Single substitutions in a nanobody designed against a DUF6968 domain-containing protein

The target was a DUF6968 domain-containing protein, with the sequence: MQADRLGKPLFTRTYHYGDGRKLVVRIWNPNKTQAPMFCWYQMGDGSLQRVPGVDPLGALFTAMRAIEMHLSYIRKNTDKELHWKGALPEGELGLPTFYPNDEKKD

The starting nanobody, numbered sequentially along its chain rather than by an antibody scheme, was: EVQLVESGGGLVQAGGSLRLSCVASGISISNLFLAWYRQPPGNERDWVATILGRLIFYADSVKGRFTVSRDNAKNTLYLQMNSLEPEDTATYYCWDQFIEIWGQGTLVTVSS

Folding the sequences together gives this model.
């Protein structure tokens, strides 16, 4: 799927690395076809990504959760310092963290 | 670097079961966004299942027959395939969405 076939993103947000480079996150309207429902998103200039969901709201929420996990991955596994400018408290990424994913089970 | 390696494929009769493994190296799978895909002979890759934290999603064609699980201590994602049918014949791939890497694939052949 090419990004230009998705139209305008529904939402965008800009994060910054410690060196000043930008990471622009884009989310598109969830796919309105029957299951499996997908929500498309993009991390910067990376590949177009999707997540499944049972309905549009679920797919959108899951996409926001996936983005949060990817941002956390960047913080944990690279030397890049990632932040959302103006966030309070400092260090907040402003996305849902309701599903804790670290070492939940063994 | 980071690698995904699938195993467990083989020849099985219809109605049988197989368990596929995807072993990650170079990073903990708890930090990845993993999925199973399959490519039937002469066809495009089809989505099979996705695991994101505690959320697990399945394609309708495999619901109730396939189960995804993971073992963080072994750094391994599993796909348990039960009630196999000839249309399940494919090369099965493990994929990570965050790093955008594929495994090499493991061939599953279901004979009638």
């Amino acid at each position: 799927m090419q990004a230009d076939r998705l139209g305008k993103p529904l939402f965008t947000r800009t994060y910054h690395y410690g060196d000043g480079r930008k990471l622009v996150v884009r989310i598109w309207n969830p796919n309105k076809t029957q299951a499996p429902m997908f929500c498309w998103y993009q991390m910067g200039d990376g590949s177009l990504q999707r997540v499944p969901g049972v309905d549009p709201l679920g797919a959108l929420f899951t996409a926001m959760r996936a983005i949060e996990m990817h941002l956390s991955y960047i913080r944990k596994n690279t030397d890049k310092e990632l932040h959302w400018k103006g966030a309070l408290p400092e260090g907040e990424l402003g996305l849902p963290t309701f599903y804790p994913n670290d070492e939940k089970k063994d | 670097e980071v690698q995904l390696v699938e195993s467990g494929g083989g020849l099985v009769q219809a109605g049988g079961s197989l368990r596929l493994s995807c072993v990650a190296s170079g990073i903990s799978i708890s930090n990845l966004f993993l999925a199973w895909y399959r490519q039937p002979p002469g066809n495009e890759r089809d989505w099979v299942a996705t695991i994101l934290g505690r959320l697990i999603f399945y394609a309708d064609s495999v619901k109730g027959r396939f189960t995804v699980s993971r073992d963080n201590a072994k750094n391994t994602l599993y796909l348990q395939m039960n009630s196999l049918e000839p249309e399940d014949t494919a090369t099965y791939y493990c994929w990570d969405q965050f790093i955008e890497i594929w495994g090499q694939g493991t061939l599953v052949t279901v004979s009638s």

All structures and binding effects described here were computed rather than measured, and however plausible, they remain predictions.

The first variant carried F57Y, adding a hydroxyl to the binder's Phe57 in CDR2. The starting design had no reliable placement on the target, so this residue had no known partners. Predicted binding was equivalent to that of the start, which remained the best design so far. The tyrosine variant could not be placed reliably either.

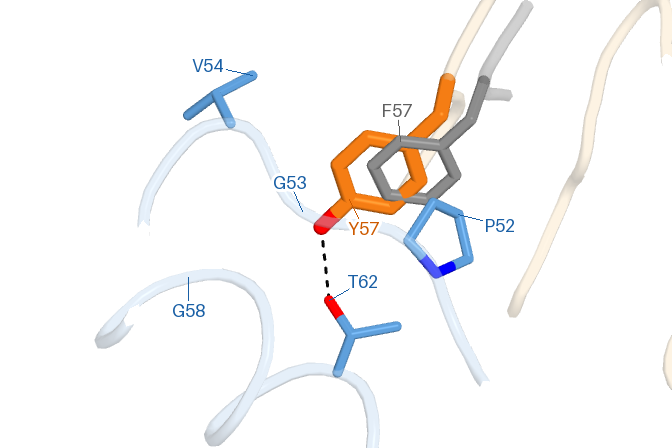
F57Y near target Pro52, Gly53 and Thr62, with the old side chain in gray, the new one in orange and target residues in blue. In every panel, a dashed line is a polar contact in that particular model; only those that persist from model to model count as bonds in the text.

I99R exchanged the binder's hydrophobic Ile99 in CDR3, also without assigned contacts, for a long, positively charged side chain. In the model, this made the binder no more or less sticky toward the target. Its position on the target stayed uncertain, and the arginine was not kept.

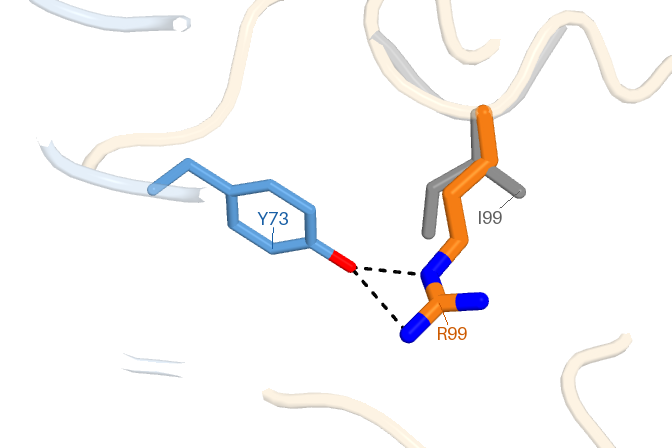
I99R beside target Tyr73.

G53A added a methyl group at the binder's Gly53, a CDR2 residue with no established partner. The computed outcome was flat for binding. Alanine restricts a backbone more than glycine does, but no defined complex emerged, and the glycine stayed.

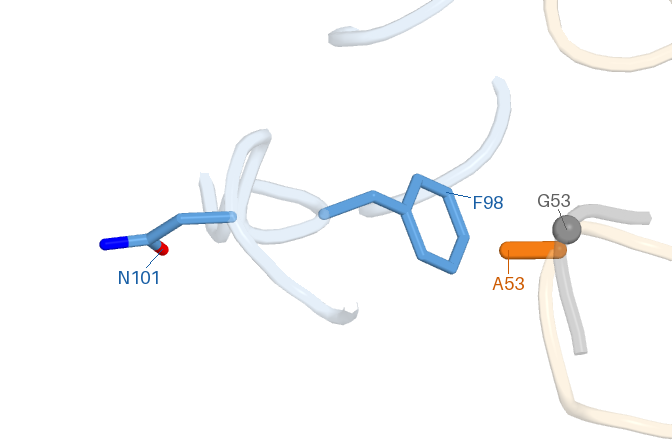
G53A with target Phe98 and Asn101.

N31V replaced the polar amide of the binder's Asn31 in CDR1, whose contacts were likewise unknown, with a branched hydrocarbon. The substitution seemed not to matter for predicted binding. The binder's placement remained unresolved, and valine was not adopted.

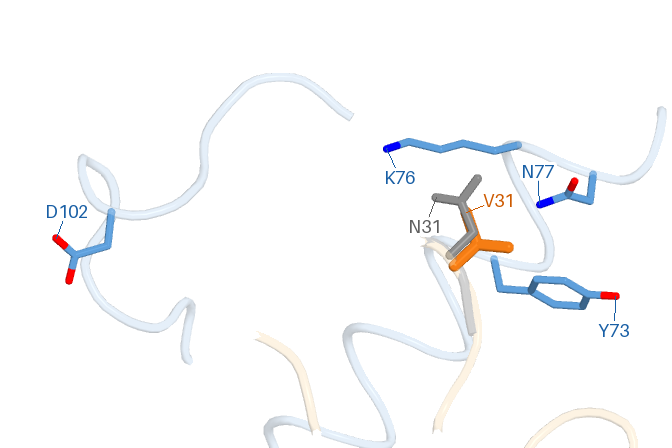
N31V with target Tyr73, Lys76 and Asn77.

F98W enlarged the aromatic ring of the binder's Phe98 in CDR3, which had no assignable contacts. The variant was predicted to bind worse than the starting design and was discarded. Neither could be positioned with confidence, so contacts offered no explanation.

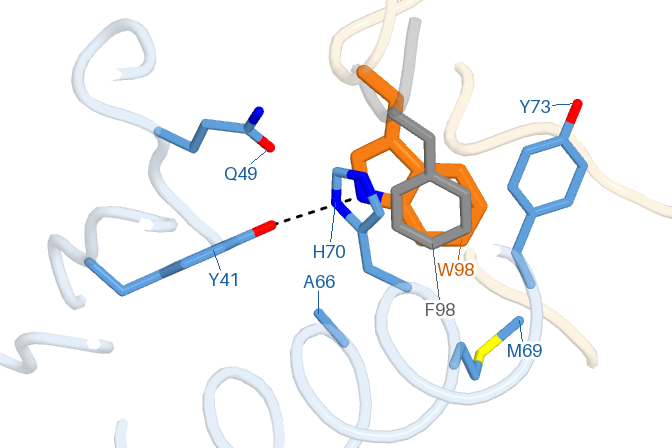
F98W among target Met69, His70 and Tyr73.

F33W made the same enlargement at the binder's Phe33 in CDR1, again with no known partners. It rendered the modelled binder less sticky toward the target and was dropped. The extra bulk may have been hard to accommodate, although there was no dependable complex in which to check this.

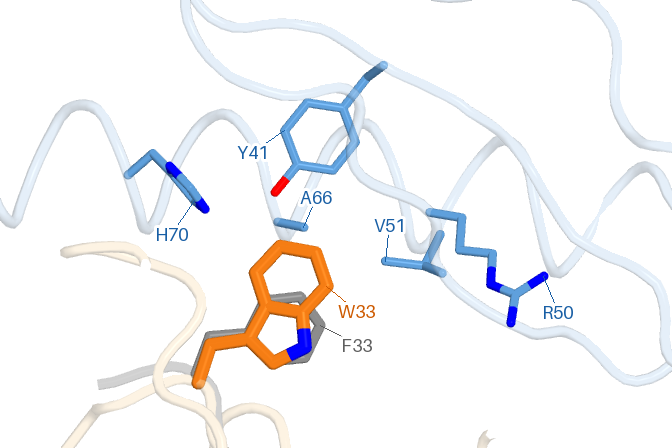
F33W near target Tyr41, Val51 and Ala66.

S30T kept the hydroxyl of the binder's Ser30, a CDR1 residue without defined contacts, and added a methyl group. Computed against the best design so far, the result was neutral for binding. The arrangement of the two proteins was still uncertain, and serine was retained.

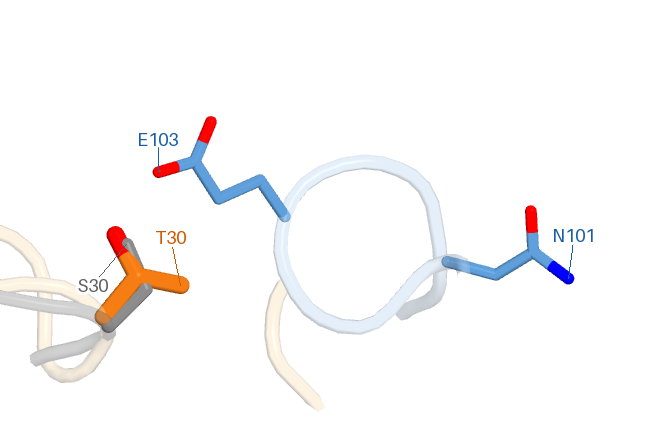
S30T with target Asn101 and Glu103.

R54I removed the positive charge of the binder's Arg54 in CDR2, for which no partner had been established. This appeared to make little difference to predicted binding, and the arginine stayed. With neither version reliably placed, the comparison said little about what this position needed.

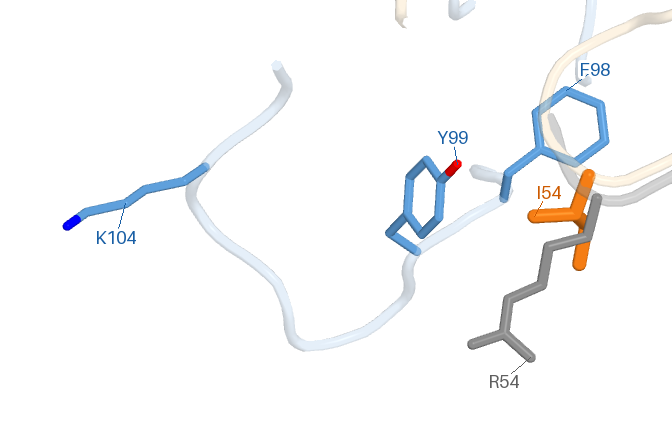
R54I near target Phe98, Tyr99 and Lys104.

I99N put a short polar amide in place of the binder's Ile99 in CDR3, still without assigned contacts. The variant was predicted to bind better and became the best design so far. The binder now took up a well-defined position, with Asn99 lying against Tyr73, on a target helix, and forming a hydrogen bond to it. Tyrosine offers both a ring to pack against and a hydroxyl to bond with. Asparagine probably had a suitable length and polarity to use both, whereas isoleucine has no polar side-chain group and arginine is much longer and charged.

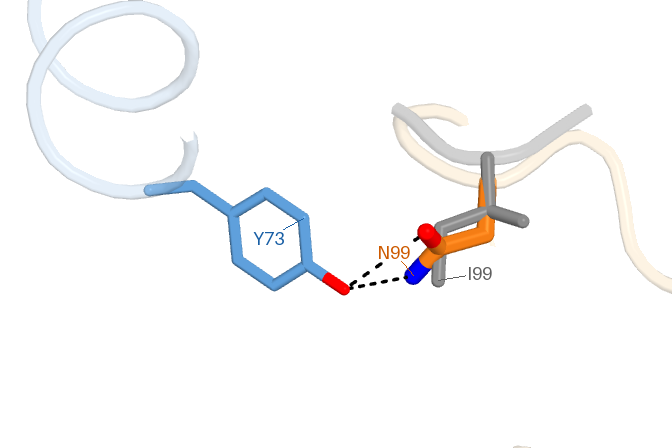
I99N beside target Tyr73.

N31E introduced a negative charge in CDR1, where the binder's Asn31 only grazed target Met69 and Lys76. The modelled binder became stickier toward the target, and the substitution was carried forward alongside I99N. Glu31 packed against Lys76, formed a salt bridge with it and made a hydrogen bond to target Asn77. The longer reach and complementary charge likely turned a marginal contact into a useful one. Valine could have made neither polar interaction, though it had been tried only in the poorly placed starting design.

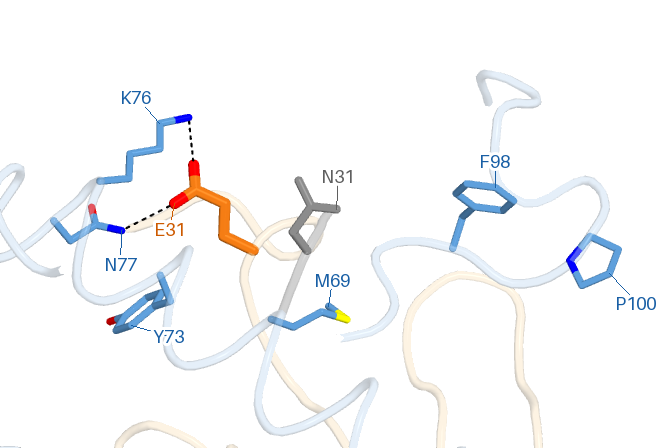
N31E with target Tyr73, Lys76 and Asn77.

S28T added a methyl group to the binder's Ser28 in CDR1, which had no persistent contact with the target. The computed effect on binding was flat, and serine was kept. Thr28 made no lasting contact either. Elsewhere, binder Leu55 gained packing against target Thr62, while binder Glu31 lost its hydrogen bond to target Asn77. These shifts may have offset each other, or may both have been minor.

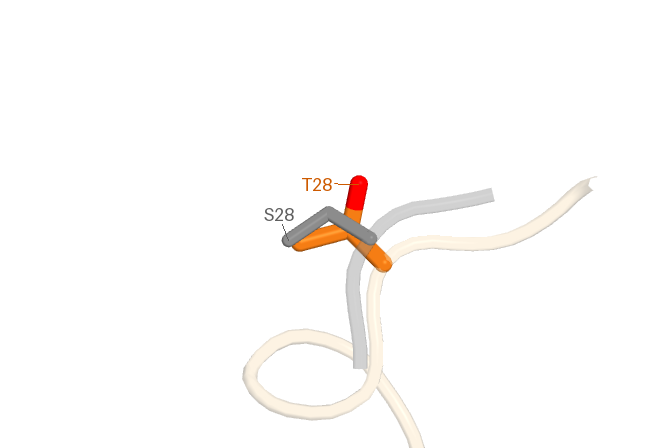
S28T, with no target residue close enough to be drawn.

F98W was then tried in the design carrying Asn99 and Glu31, where the binder's Phe98 rested on Met69, His70 and Tyr73 of the target helix. The substitution seemed to hurt predicted binding and was rejected. Trp98 packed against the same residues, but binder Phe33 lost its packing on target Ala66, and binder Gln97 lost its hydrogen bond to target Tyr41. The larger ring apparently found no new partners and disturbed its neighbors, in keeping with its earlier unfavorable result.

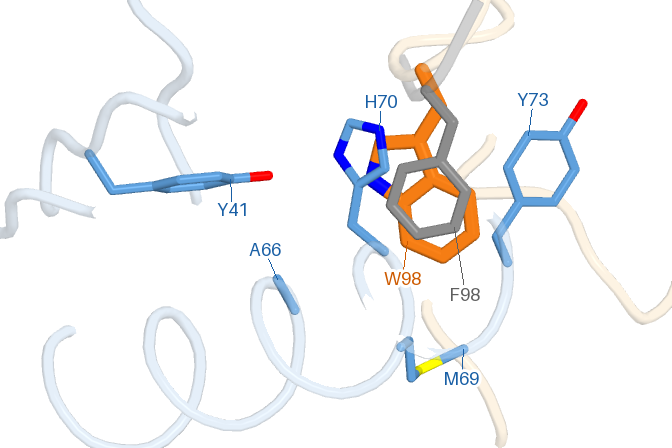
F98W among target Tyr41, Ala66, Met69, His70 and Tyr73.

Q97N shortened the binder's Gln97 in CDR3 by one methylene. The glutamine had hydrogen-bonded to target Tyr41, Gln49 and the backbone of Arg50; it had also packed against Gln49 and bonded to it through its own backbone. Predicted binding was about equal to that of the best design so far, which was left unchanged. Asn97 kept only the packing and a hydrogen bond with Gln49. In addition, binder Thr50 and Phe57 lost their packing on target Pro52 and Gly53, respectively. The shorter amide presumably could not span the same strand residues, but the contacts did not explain why these losses cost so little.

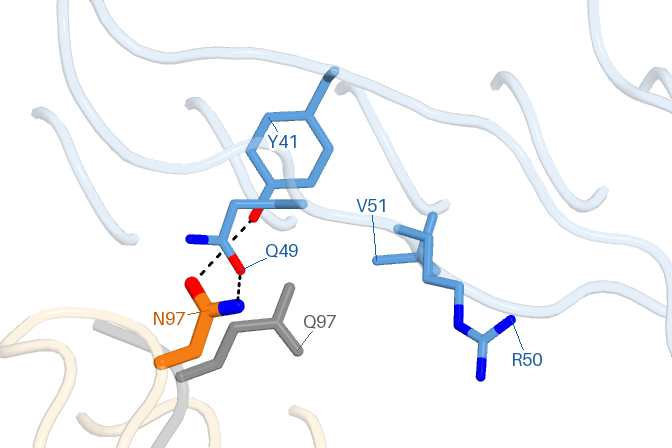
Q97N with target Tyr41, Gln49 and Arg50.

S30L placed a larger hydrophobic side chain in CDR1, where the binder's Ser30 just brushed target Met69. The binder was computed to be neither more nor less sticky, and the substitution was not kept. Leu30 found no stable contact with the target. As threonine had also been neutral, this position probably lay at the margin of the interface.

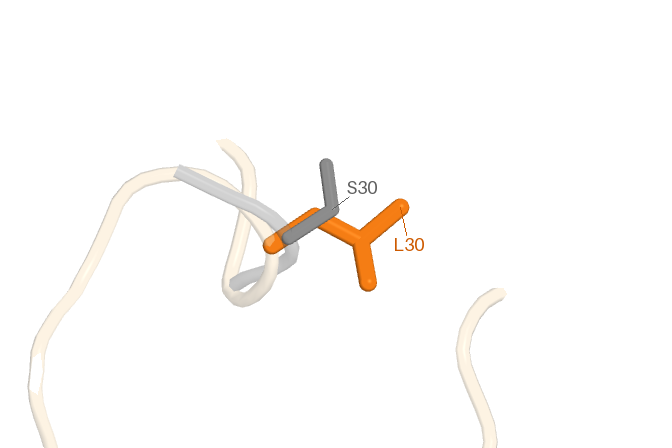
S30L, with no target residue within drawing range.

F33L substituted a smaller aliphatic side chain for the binder's Phe33 in CDR1, which packed against target Val51 and Ala66. The computed outcome was positive for binding, and the variant became the best design so far. Leu33 made only light contact with target Tyr41, Val51, Ala66 and Met69, so added packing did not account for the gain. Since tryptophan had been unfavorable here, one reading is that the space between the target's strands and helix was tight, and that leucine relieved crowding while staying hydrophobic.

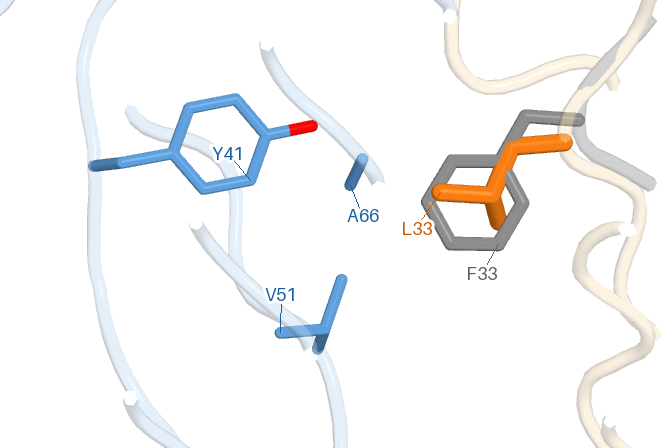
F33L near target Tyr41, Val51 and Ala66.

F98E replaced the ring of the binder's Phe98 in CDR3, which lay on target Met69, His70 and Tyr73, with a carboxylate. This appeared to hurt predicted binding severely, and phenylalanine was retained. The variant could no longer be placed reliably on the target. The ring had likely served as an anchor, and glutamate would both remove that packing and bring a charge against a largely nonpolar surface. Together with the tryptophan results, this suggested that both size and hydrophobicity mattered here.

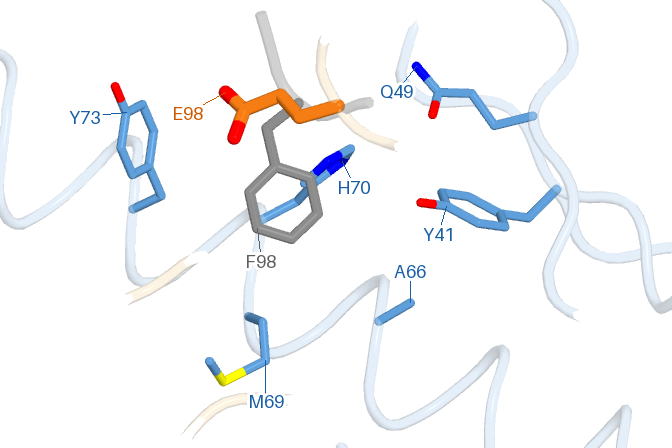
F98E among target Met69, His70 and Tyr73.

I27V trimmed one carbon from the binder's Ile27 in CDR1, which packed against target Tyr73. The variant was predicted to bind better than the best design so far and replaced it. Val27 kept the contact with Tyr73, and binder Glu31 now packed against that tyrosine too. The smaller side chain may have let the loop settle more closely around the ring.

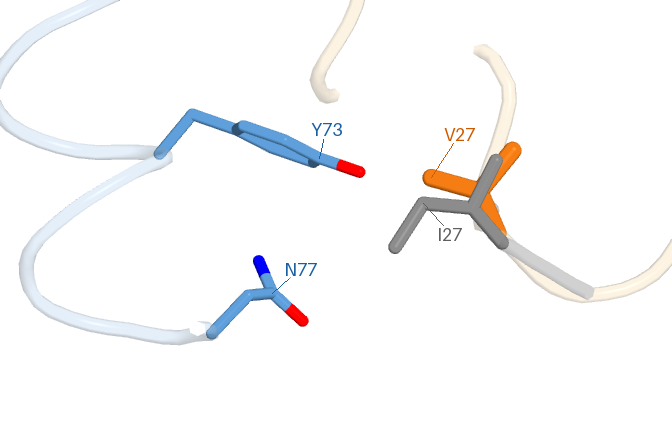
I27V with target Tyr73 and Asn77.

The best design overall combined I99N, N31E, F33L and I27V. It was predicted to bind far better than the start and had a confidently modelled interface. Its sequence was: EVQLVESGGGLVQAGGSLRLSCVASGVSISELLLAWYRQPPGNERDWVATILGRLIFYADSVKGRFTVSRDNAKNTLYLQMNSLEPEDTATYYCWDQFNEIWGQGTLVTVSS

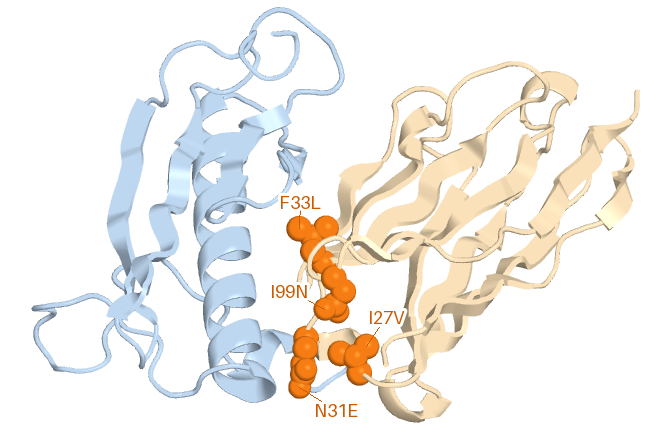
The whole final complex, with the target in pale blue, the binder in pale orange and the side chains that differ from the start as orange spheres.

Taken together, the predictions favored a binder built around the target helix bearing Met69, His70, Tyr73 and Lys76. Target Tyr73 was the hub, contacted by binder Val27, Glu31, Leu32, Phe98 and Asn99. The preferred side chains were a phenylalanine at binder position 98 to lie on the helix, a short amide at 99 to hydrogen-bond to the tyrosine, an acid at 31 to pair with target Lys76, and modestly sized aliphatic residues at 27 and 33.

The rest of the modelled interface paired like with like or charge with opposite charge. Binder Gln97 and Glu100 supplied hydrogen bonds to the polar patch of target Tyr41, Ser47, Gln49 and the Arg50 backbone, although asparagine at 97 was tolerated. Binder Trp47, Thr50 and Phe57 packed around target Pro52, and binder Leu52 and Leu55 covered the target's Phe98. Binder Arg54 and Arg70 formed salt bridges with target Asp102 and Asp106, respectively. Apart from Gln97, none of these was varied once the binder was reliably placed, so their individual importance remained untested.

The predictions argued against tryptophan at binder positions 33 and 98, and most strongly against an acidic side chain at 98, while the changes at 28 and 30 offered nothing. They favored a snug fit and well-matched polar partners over added bulk.